# Mutating a nanobody against a Flavobacteriales HTH domain-containing protein

Our target was an HTH domain-containing protein from Flavobacteriales: MDIRIIIRIHNLVHIQQTGSPKSLAENLKLSERMVYHYLNYMKLEMNAPIVYNFKKQSYCYTEDAGFCFVRN

We started from this nanobody, with each chain numbered sequentially as shown: EVQLVESGGGTVQPGGSLRLSCEVSGTIVSDYNYGWDRQAPGKQRELVATISKEGITNYADSVKGRFAISRDKDKNTVYLEMNNLKPEDTAVYYCDVWGTDPIYGEIVMSWGQGTQVTVSS

Co-folded model of the target and the binder:
Amino acid sequence: MDIRIIIRIHNLVHIQQTGSPKSLAENLKLSERMVYHYLNYMKLEMNAPIVYNFKKQSYCYTEDAGFCFVRN
Amino acid sequence: EVQLVESGGGTVQPGGSLRLSCEVSGTIVSDYNYGWDRQAPGKQRELVATISKEGITNYADSVKGRFAISRDKDKNTVYLEMNNLKPEDTAVYYCDVWGTDPIYGEIVMSWGQGTQVTVSS
């Protein structure tokens, strides 16, 4: 796990601009499967409340949760 | 909750064939991407085959032309057909799933407990 990629994903999720899983993978220069590894790690190990919003076409936080790296 | 149960492993002689099955529950098989990983003792886990929710397949070079991944919507099952098996194919094989829940947007990533394949000379 590259912490710099986690920070980039967090910033994009926070502003609701990740794009689709495919677009996020292209942006990060990762496979789509690897993007799911990062998202799943953030969900399970960091308790990040991430869900995909189909209308916004972005991963978003559903609530302000106290996961360990959020400083917003 | 998506659950994956692998079966169909066993011991075969070199040149033999096996078909692994991955029964999927808790979702419709066509909504996600699936893959088969393998791990031999003392080796790193290796992705050997994938099938996207759109039906696009990809294979590792080491198994290309010998292995085939498929899915059956009626049985909600993902398959790995393994032909011309070699001793280096000996491993525990895991079925994987990843994707986004099409209703709630939840991140889905999971794998089963694995099934042993042994190719003995």
């Amino acid at each position: 796990m590259d912490i710099r990629i986690i920070i980039r994903i967090h910033n994009l999720v926070h502003i609701q601009q990740t794009g689709s899983p495919k677009s996020l993978a292209e942006n990060l220069k990762l496979s789509e499967r690897m993007v799911y590894h990062y998202l799943n790690y953030m969900k399970l190990e960091m308790n990040a409340p991430i869900v995909y919003n189909f209308k916004k076409q972005s991963y978003c936080y559903t609530e302000d949760a106290g996961f360990c790296f959020v400083r917003n | 909750e998506v659950q994956l149960v692998e079966s169909g492993g066993g011991t075969v002689q070199p040149g033999g064939s096996l078909r692994l099955s991955c029964e999927v529950s808790g979702t419709i098989v066509s909504d996600y991407n699936y893959g088969w990983d393998r791990q031999a003792p003392g080796k790193q886990r290796e992705l050997v085959a994938t099938i996207s929710k759109e039906g696009i397949t990809n294979y590792a070079d080491s198994v290309k032309g010998r292995f085939a991944i498929s899915r059956d919507k009626d049985k909600n099952t993902v398959y790995l057909e393994m032909n011309n098996l070699k001793p280096e194919d000996t491993a525990v094989y895991y079925c994987d799933v990843w994707g986004t829940d099409p209703i709630y947007g939840e991140i889905v990533m999971s794998w089963g407990q694995g099934t042993q394949v042994t190719v003995s000379s």

Every structure and outcome I describe came from a model's prediction, and none was measured in an experiment.

## The CDR3 loop near the target's Val51

Let's begin with Y104F, in the binder's CDR3 loop. In this binder, the mutation was not predicted to alter binding appreciably. Tyr104 had only grazed the target's Val51 and Tyr52, and phenylalanine, the same ring without its hydroxyl, still grazed Val51. The hydroxyl apparently contributed little. The starting design remained the parent, by which I mean the best design so far, on which the next mutant was built.

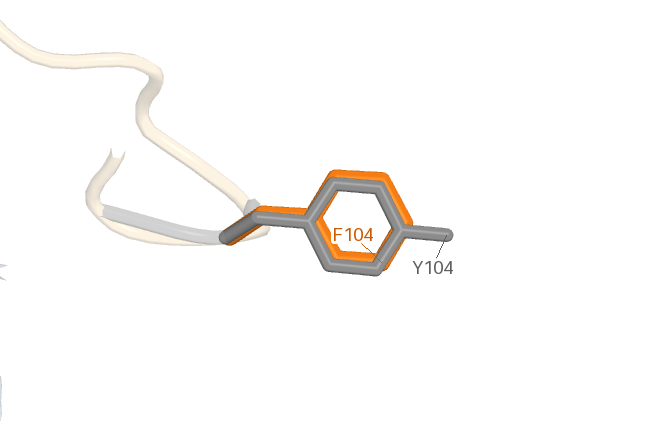
This close-up shows Y104F, with the old side chain in gray and the new one in orange; target residues, blue elsewhere, are too distant to be drawn. The close-ups each come from a single predicted structure, whose polar contacts are dashed; the text follows the consensus of the predictions, so the two can differ.

The binder with E106D was expected to bind the target about as avidly as the parent. Its Glu106 had formed a salt bridge with the target's Lys43. Aspartate carries the same charge on a shorter arm, and it gave up that bridge, merely brushing the target's Val51. I would infer that this particular charge pair was worth little. The parent kept its glutamate.

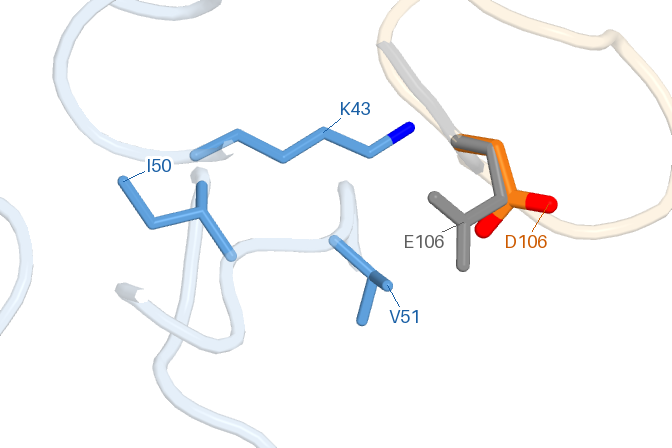
Here is E106D beside the target's Lys43, Ile50 and Val51.

## Around the target's Arg33 and Tyr36

With W98K in place, predicted binding fell sharply. The binder's Trp98 had rested against the target's Arg33 and Tyr36, a natural setting for an aromatic ring. The mutant could not be placed reliably on the target, so we had no new contacts to inspect. Plausibly, lysine both removed a broad packing surface and brought a positive charge too near the arginine.

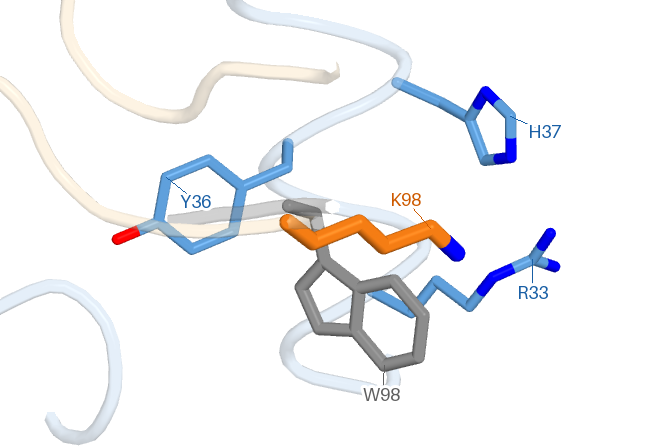
W98K is laid onto the parent's pose, with the target's Arg33, Tyr36 and His37.

Next came T100E, which boosted predicted binding. The binder's Thr100 had hydrogen-bonded to the target's Tyr36 and Tyr59, made a backbone hydrogen bond with Tyr36, and leaned on Tyr52. Glutamate lost the backbone bond but kept the others, and it packed against Tyr36 and Tyr59 as well as Tyr52. Nearby, the binder's Ile107 traded contact with the target's Asn40 for Tyr59.

Why might glutamate suit a cluster of tyrosines? Its carboxylate can accept hydrogen bonds from their hydroxyls while its methylene groups lie against their rings. This mutant became the parent, and T100E was carried forward.

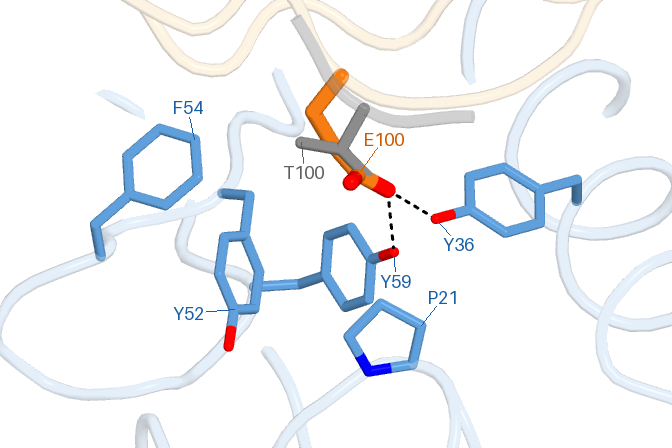
T100E appears among the target's Pro21, Tyr36, Tyr52, Phe54 and Tyr59.

The binder with G99S was predicted to bind far less avidly than this new parent. Its Gly99 had made only glancing contact with the target's Tyr36, yet with serine no trustworthy arrangement of the complex emerged. That faint contact did not explain the loss. Glycine fits tight spaces and allows unusual backbone angles, and the loop may have needed either property.

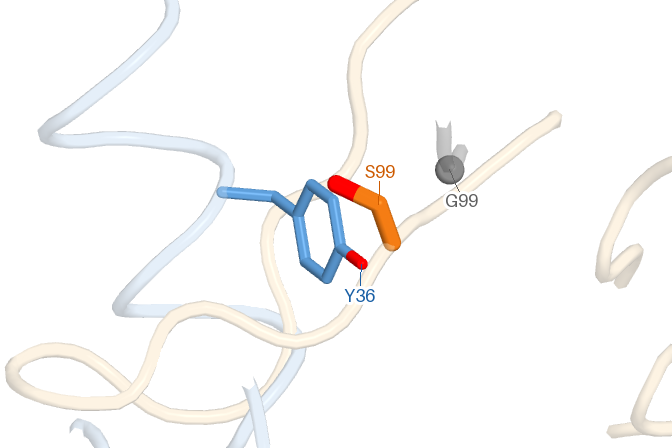
G99S is overlaid on the parent's pose next to the target's Tyr36.

## Along the target's helix toward Lys43

With M109L in place, modelled binding dropped steeply. The binder's Met109 had lain across the target's Tyr36, His37 and Asn40, whereas the leucine mutant had no dependable docking position. We often call this swap conservative, but methionine is slender and flexible, and leucine is shorter and branched. My reading is that this helical surface needed a particular shape as well as a greasy side chain.

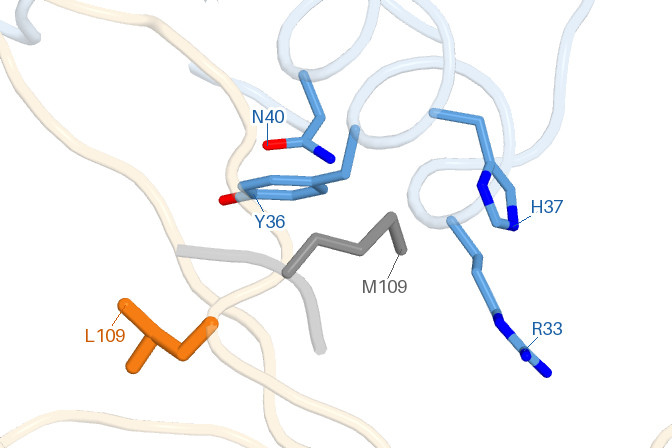
M109L is set on the parent's pose, with the target's Arg33, Tyr36, His37 and Asn40.

In this binder, I107P greatly reduced predicted binding. Ile107 had nestled against the target's Leu39, Ile50 and Tyr59, with a backbone hydrogen bond to Lys43. Proline kept all of that except the Tyr59 contact. The binder even gained packing elsewhere, from its Glu106 onto the target's Lys43 and from its Met109 onto the target's Arg33. Those gains evidently did not compensate, perhaps because Tyr59 mattered more, or because proline's ring strained the loop. Isoleucine stayed.

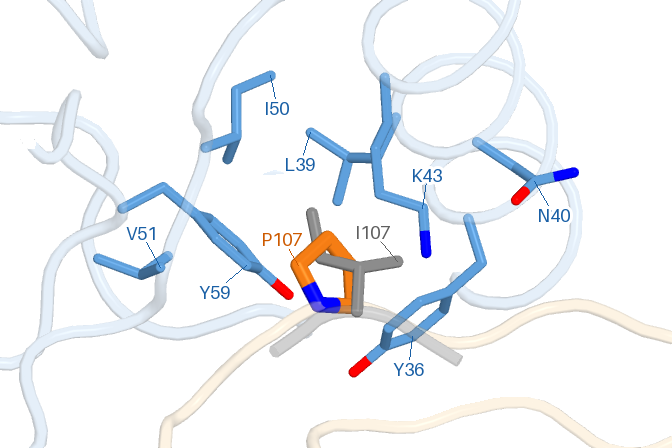
I107P is shown with target residues including Leu39, Lys43, Ile50 and Tyr59.

## The target's aromatic patch

The binder with W98Y was expected to bind more avidly than the parent. Like tryptophan, tyrosine sat against the target's Arg33 and Tyr36. Meanwhile, the binder's Glu100 shifted its packing from the target's Tyr59 to Phe54, while keeping its hydrogen bond to Tyr59. The smaller ring may have let the loop settle more comfortably, although the contacts alone did not establish why. This mutant, carrying both W98Y and T100E, became the parent.

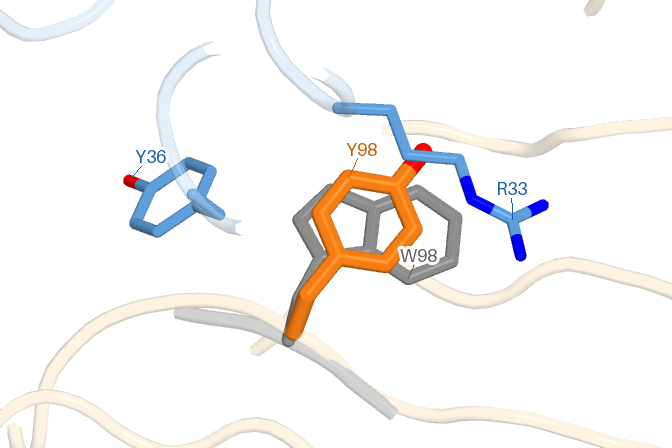
Here we see W98Y with the target's Arg33 and Tyr36.

With E100I in place, computed binding fell a long way. The binder's Glu100 had hydrogen-bonded to the target's Tyr36 and Tyr59 and packed against Tyr36, Tyr52 and Phe54. Isoleucine kept that packing and extended it to the target's Pro21 and Tyr59, but the hydrogen bonds were gone. Remember that threonine had made them too. So polar partners for these tyrosines seemed to matter more than broader hydrophobic contact, and glutamate was retained.

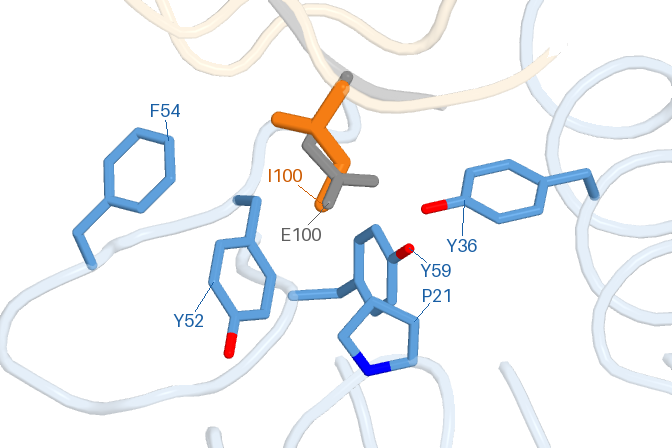
E100I is surrounded by the target's Pro21, Tyr36, Tyr52, Phe54 and Tyr59.

## The target's strand and adjoining loop

The mutation G105F severely reduced predicted binding. The binder's Gly105 had made a backbone-to-backbone hydrogen bond with Tyr52, on a strand of the target, and the mutant yielded no convincing complex. Such a bond requires the main chains to come close together. A bulky ring probably obstructed that approach or disfavored the backbone shape that glycine allowed.

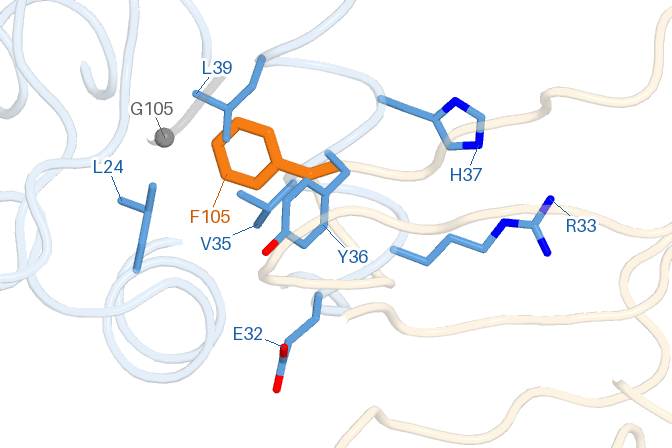
G105F is superimposed on the parent's pose, with target residues including Arg33, Val35, Tyr36 and Leu39.

The binder with P102G was predicted to bind less avidly than the parent. Proline and glycine each just skimmed the target's Phe54, so the contacts offered no explanation. One possibility is that proline helped hold CDR3 in shape, since a floppier loop pays a larger entropic price on binding. The parent kept Pro102.

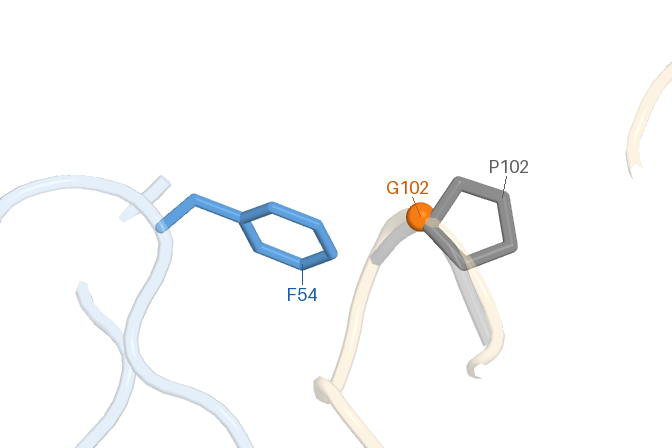
P102G is shown near the target's Phe54.

With I107M in place, predicted binding declined sharply. Methionine preserved the backbone hydrogen bond to the target's Lys43 and the contact with Leu39. However, it left the target's Ile50 and Tyr59 and lay along the helix, against Tyr36, Asn40 and Lys43. The binder's Glu100 also moved its packing from the target's Phe54 back to Tyr59.

Notice that both proline and methionine at position 107 lost touch with the target's Tyr59. That suggests isoleucine's branched shape was useful for reaching from the helix across to that ring.

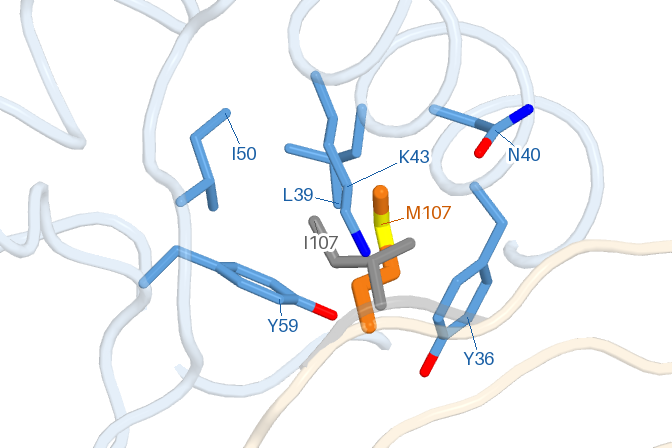
I107M appears with the target's Tyr36, Leu39, Asn40, Lys43, Ile50 and Tyr59.

## The binder's side of the Tyr36 contact

In this binder, G99F cut modelled binding drastically. Where Gly99 had lightly touched the target's Tyr36, phenylalanine left us without a reliable bound structure. A small polar side chain and a large hydrophobic one had now fared alike here. The likeliest lesson is that the position depended on glycine's lack of a side chain, for either room or backbone freedom.

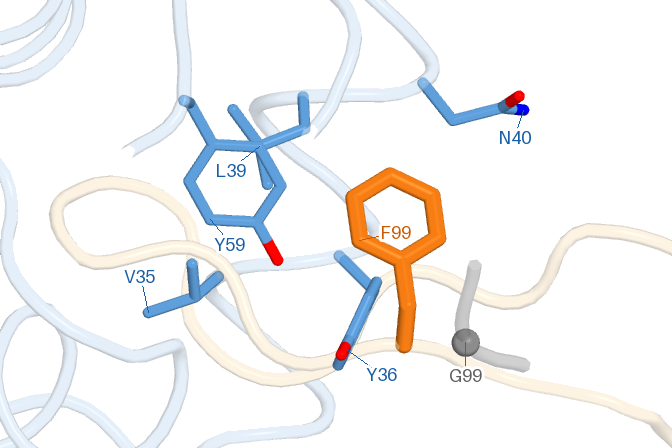
G99F is placed on the parent's pose, alongside the target's Val35, Tyr36, Leu39, Asn40 and Tyr59.

The binder with Y98E was expected to bind much less avidly than the parent. Its Tyr98 had pressed against the target's Arg33 and Tyr36, and the glutamate mutant could not be positioned with any certainty. You might think an acid would suit an arginine, but Arg33 already had salt bridges to the binder's Asp37 and Asp96. Another carboxylate may have crowded those negative charges while sacrificing the ring's packing.

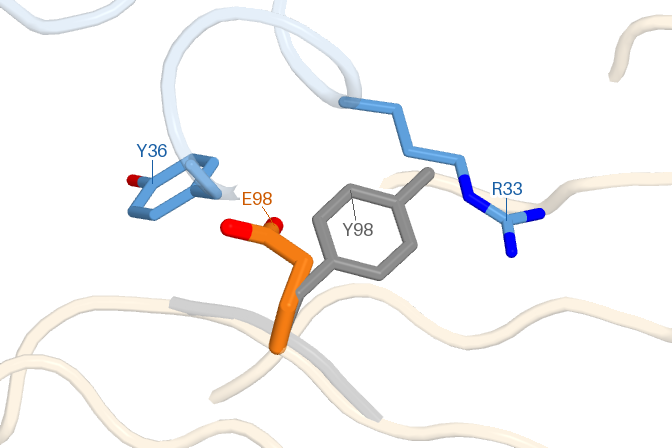
Y98E is laid over the parent's pose, beside the target's Arg33 and Tyr36.

## The rim beside the target's Val51

With Y104I in place, predicted binding stayed roughly level. Isoleucine, like tyrosine, made only faint contact with the target's Val51 and Tyr52. Together with the earlier phenylalanine mutant, this suggested that the binder needed neither a hydroxyl nor a ring at position 104. The parent was unchanged.

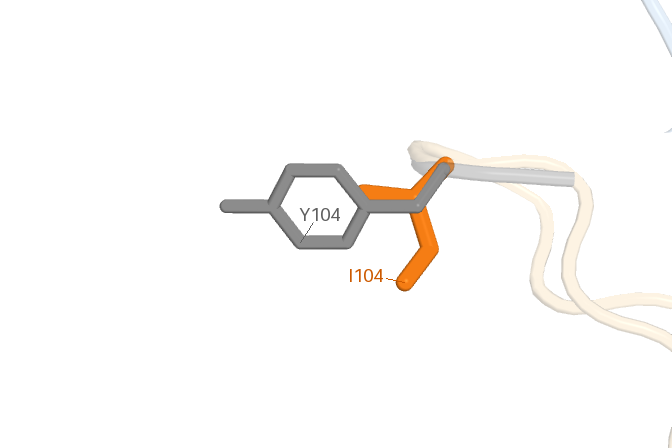
Y104I is shown alone, with no target residue near enough to draw.

Then came E106M, which strongly reduced computed binding. In this parent, Glu106 only brushed the target's Val51 and no longer formed its original salt bridge. The methionine mutant gave no credible binding geometry, a result that so slight a contact could not explain. Since aspartate had been tolerated in the starting design, a negative charge, or simply a polar side chain, may have mattered more than any specific pairing.

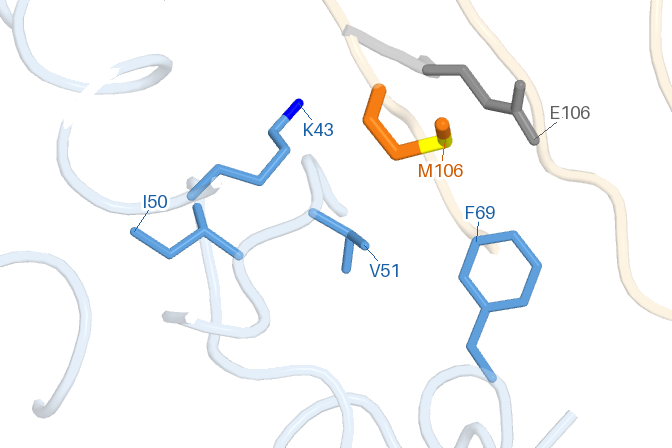
E106M is overlaid on the parent's pose, with the target's Lys43, Ile50, Val51 and Phe69.

## Facing the target's Arg33

The binder with Y98Q was predicted to bind less avidly than the parent. Glutamine kept tyrosine's contact with the target's Tyr36 but lost the one with Arg33, and the binder's Glu100 switched its packing from the target's Phe54 to Tyr59. The penalty was milder than those for lysine or glutamate here. I take that to mean a neutral side chain could do part of the job, while an aromatic ring served best against the arginine. Tyr98 stayed.

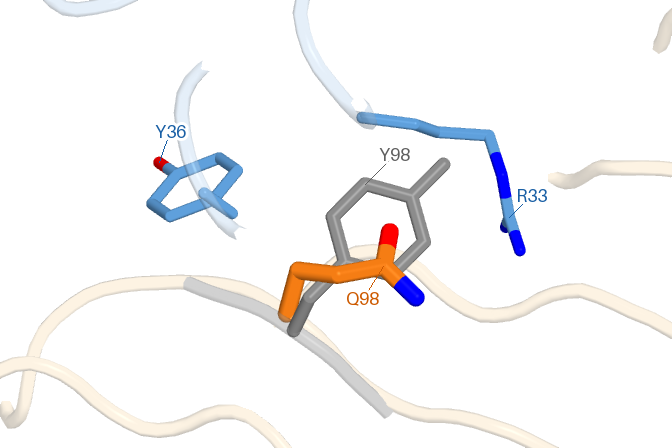
Y98Q is seen with the target's Arg33 and Tyr36.

## The whole interface

The best design overall carried W98Y and T100E: EVQLVESGGGTVQPGGSLRLSCEVSGTIVSDYNYGWDRQAPGKQRELVATISKEGITNYADSVKGRFAISRDKDKNTVYLEMNNLKPEDTAVYYCDVYGEDPIYGEIVMSWGQGTQVTVSS

Its predicted binding was far better than that of the starting nanobody, and its interface was modelled with moderate confidence.

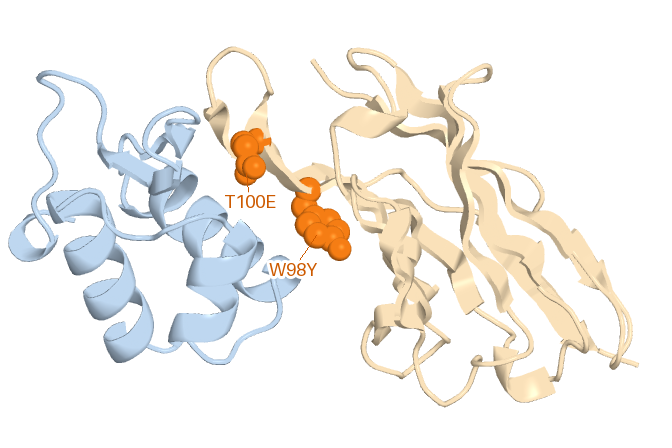
The whole final complex shows the target in pale blue, the binder in pale orange, and the side chains that differ from the start as orange spheres.

So what did this target want from a binder? The predictions favored an uncharged aromatic ring at binder position 98, with tyrosine the best tried, against the target's Arg33 and Tyr36. The binder's Asp37, Asp96 and Leu47 also engaged that arginine, though they were never mutated. At position 100, the predictions favored glutamate, which could both hydrogen-bond to the target's tyrosines and pack among them.

For hydrophobic contact, they favored the binder's Ile107, spanning the target's Leu39, Ile50 and Tyr59, and the binder's Met109, lying along the helix. Elsewhere in CDR3, they favored glycine at 99 and at 105, where the backbone paired with the target's Tyr52, along with proline at 102 and an acidic residue at 106. Position 104 accepted both replacements tried.

The things to avoid, on these predictions, were losing the ring at 98, especially for a charge, trading the hydrogen bonds at 100 for packing alone, adding side chains to those glycines, and treating hydrophobic residues at 107 and 109 as interchangeable.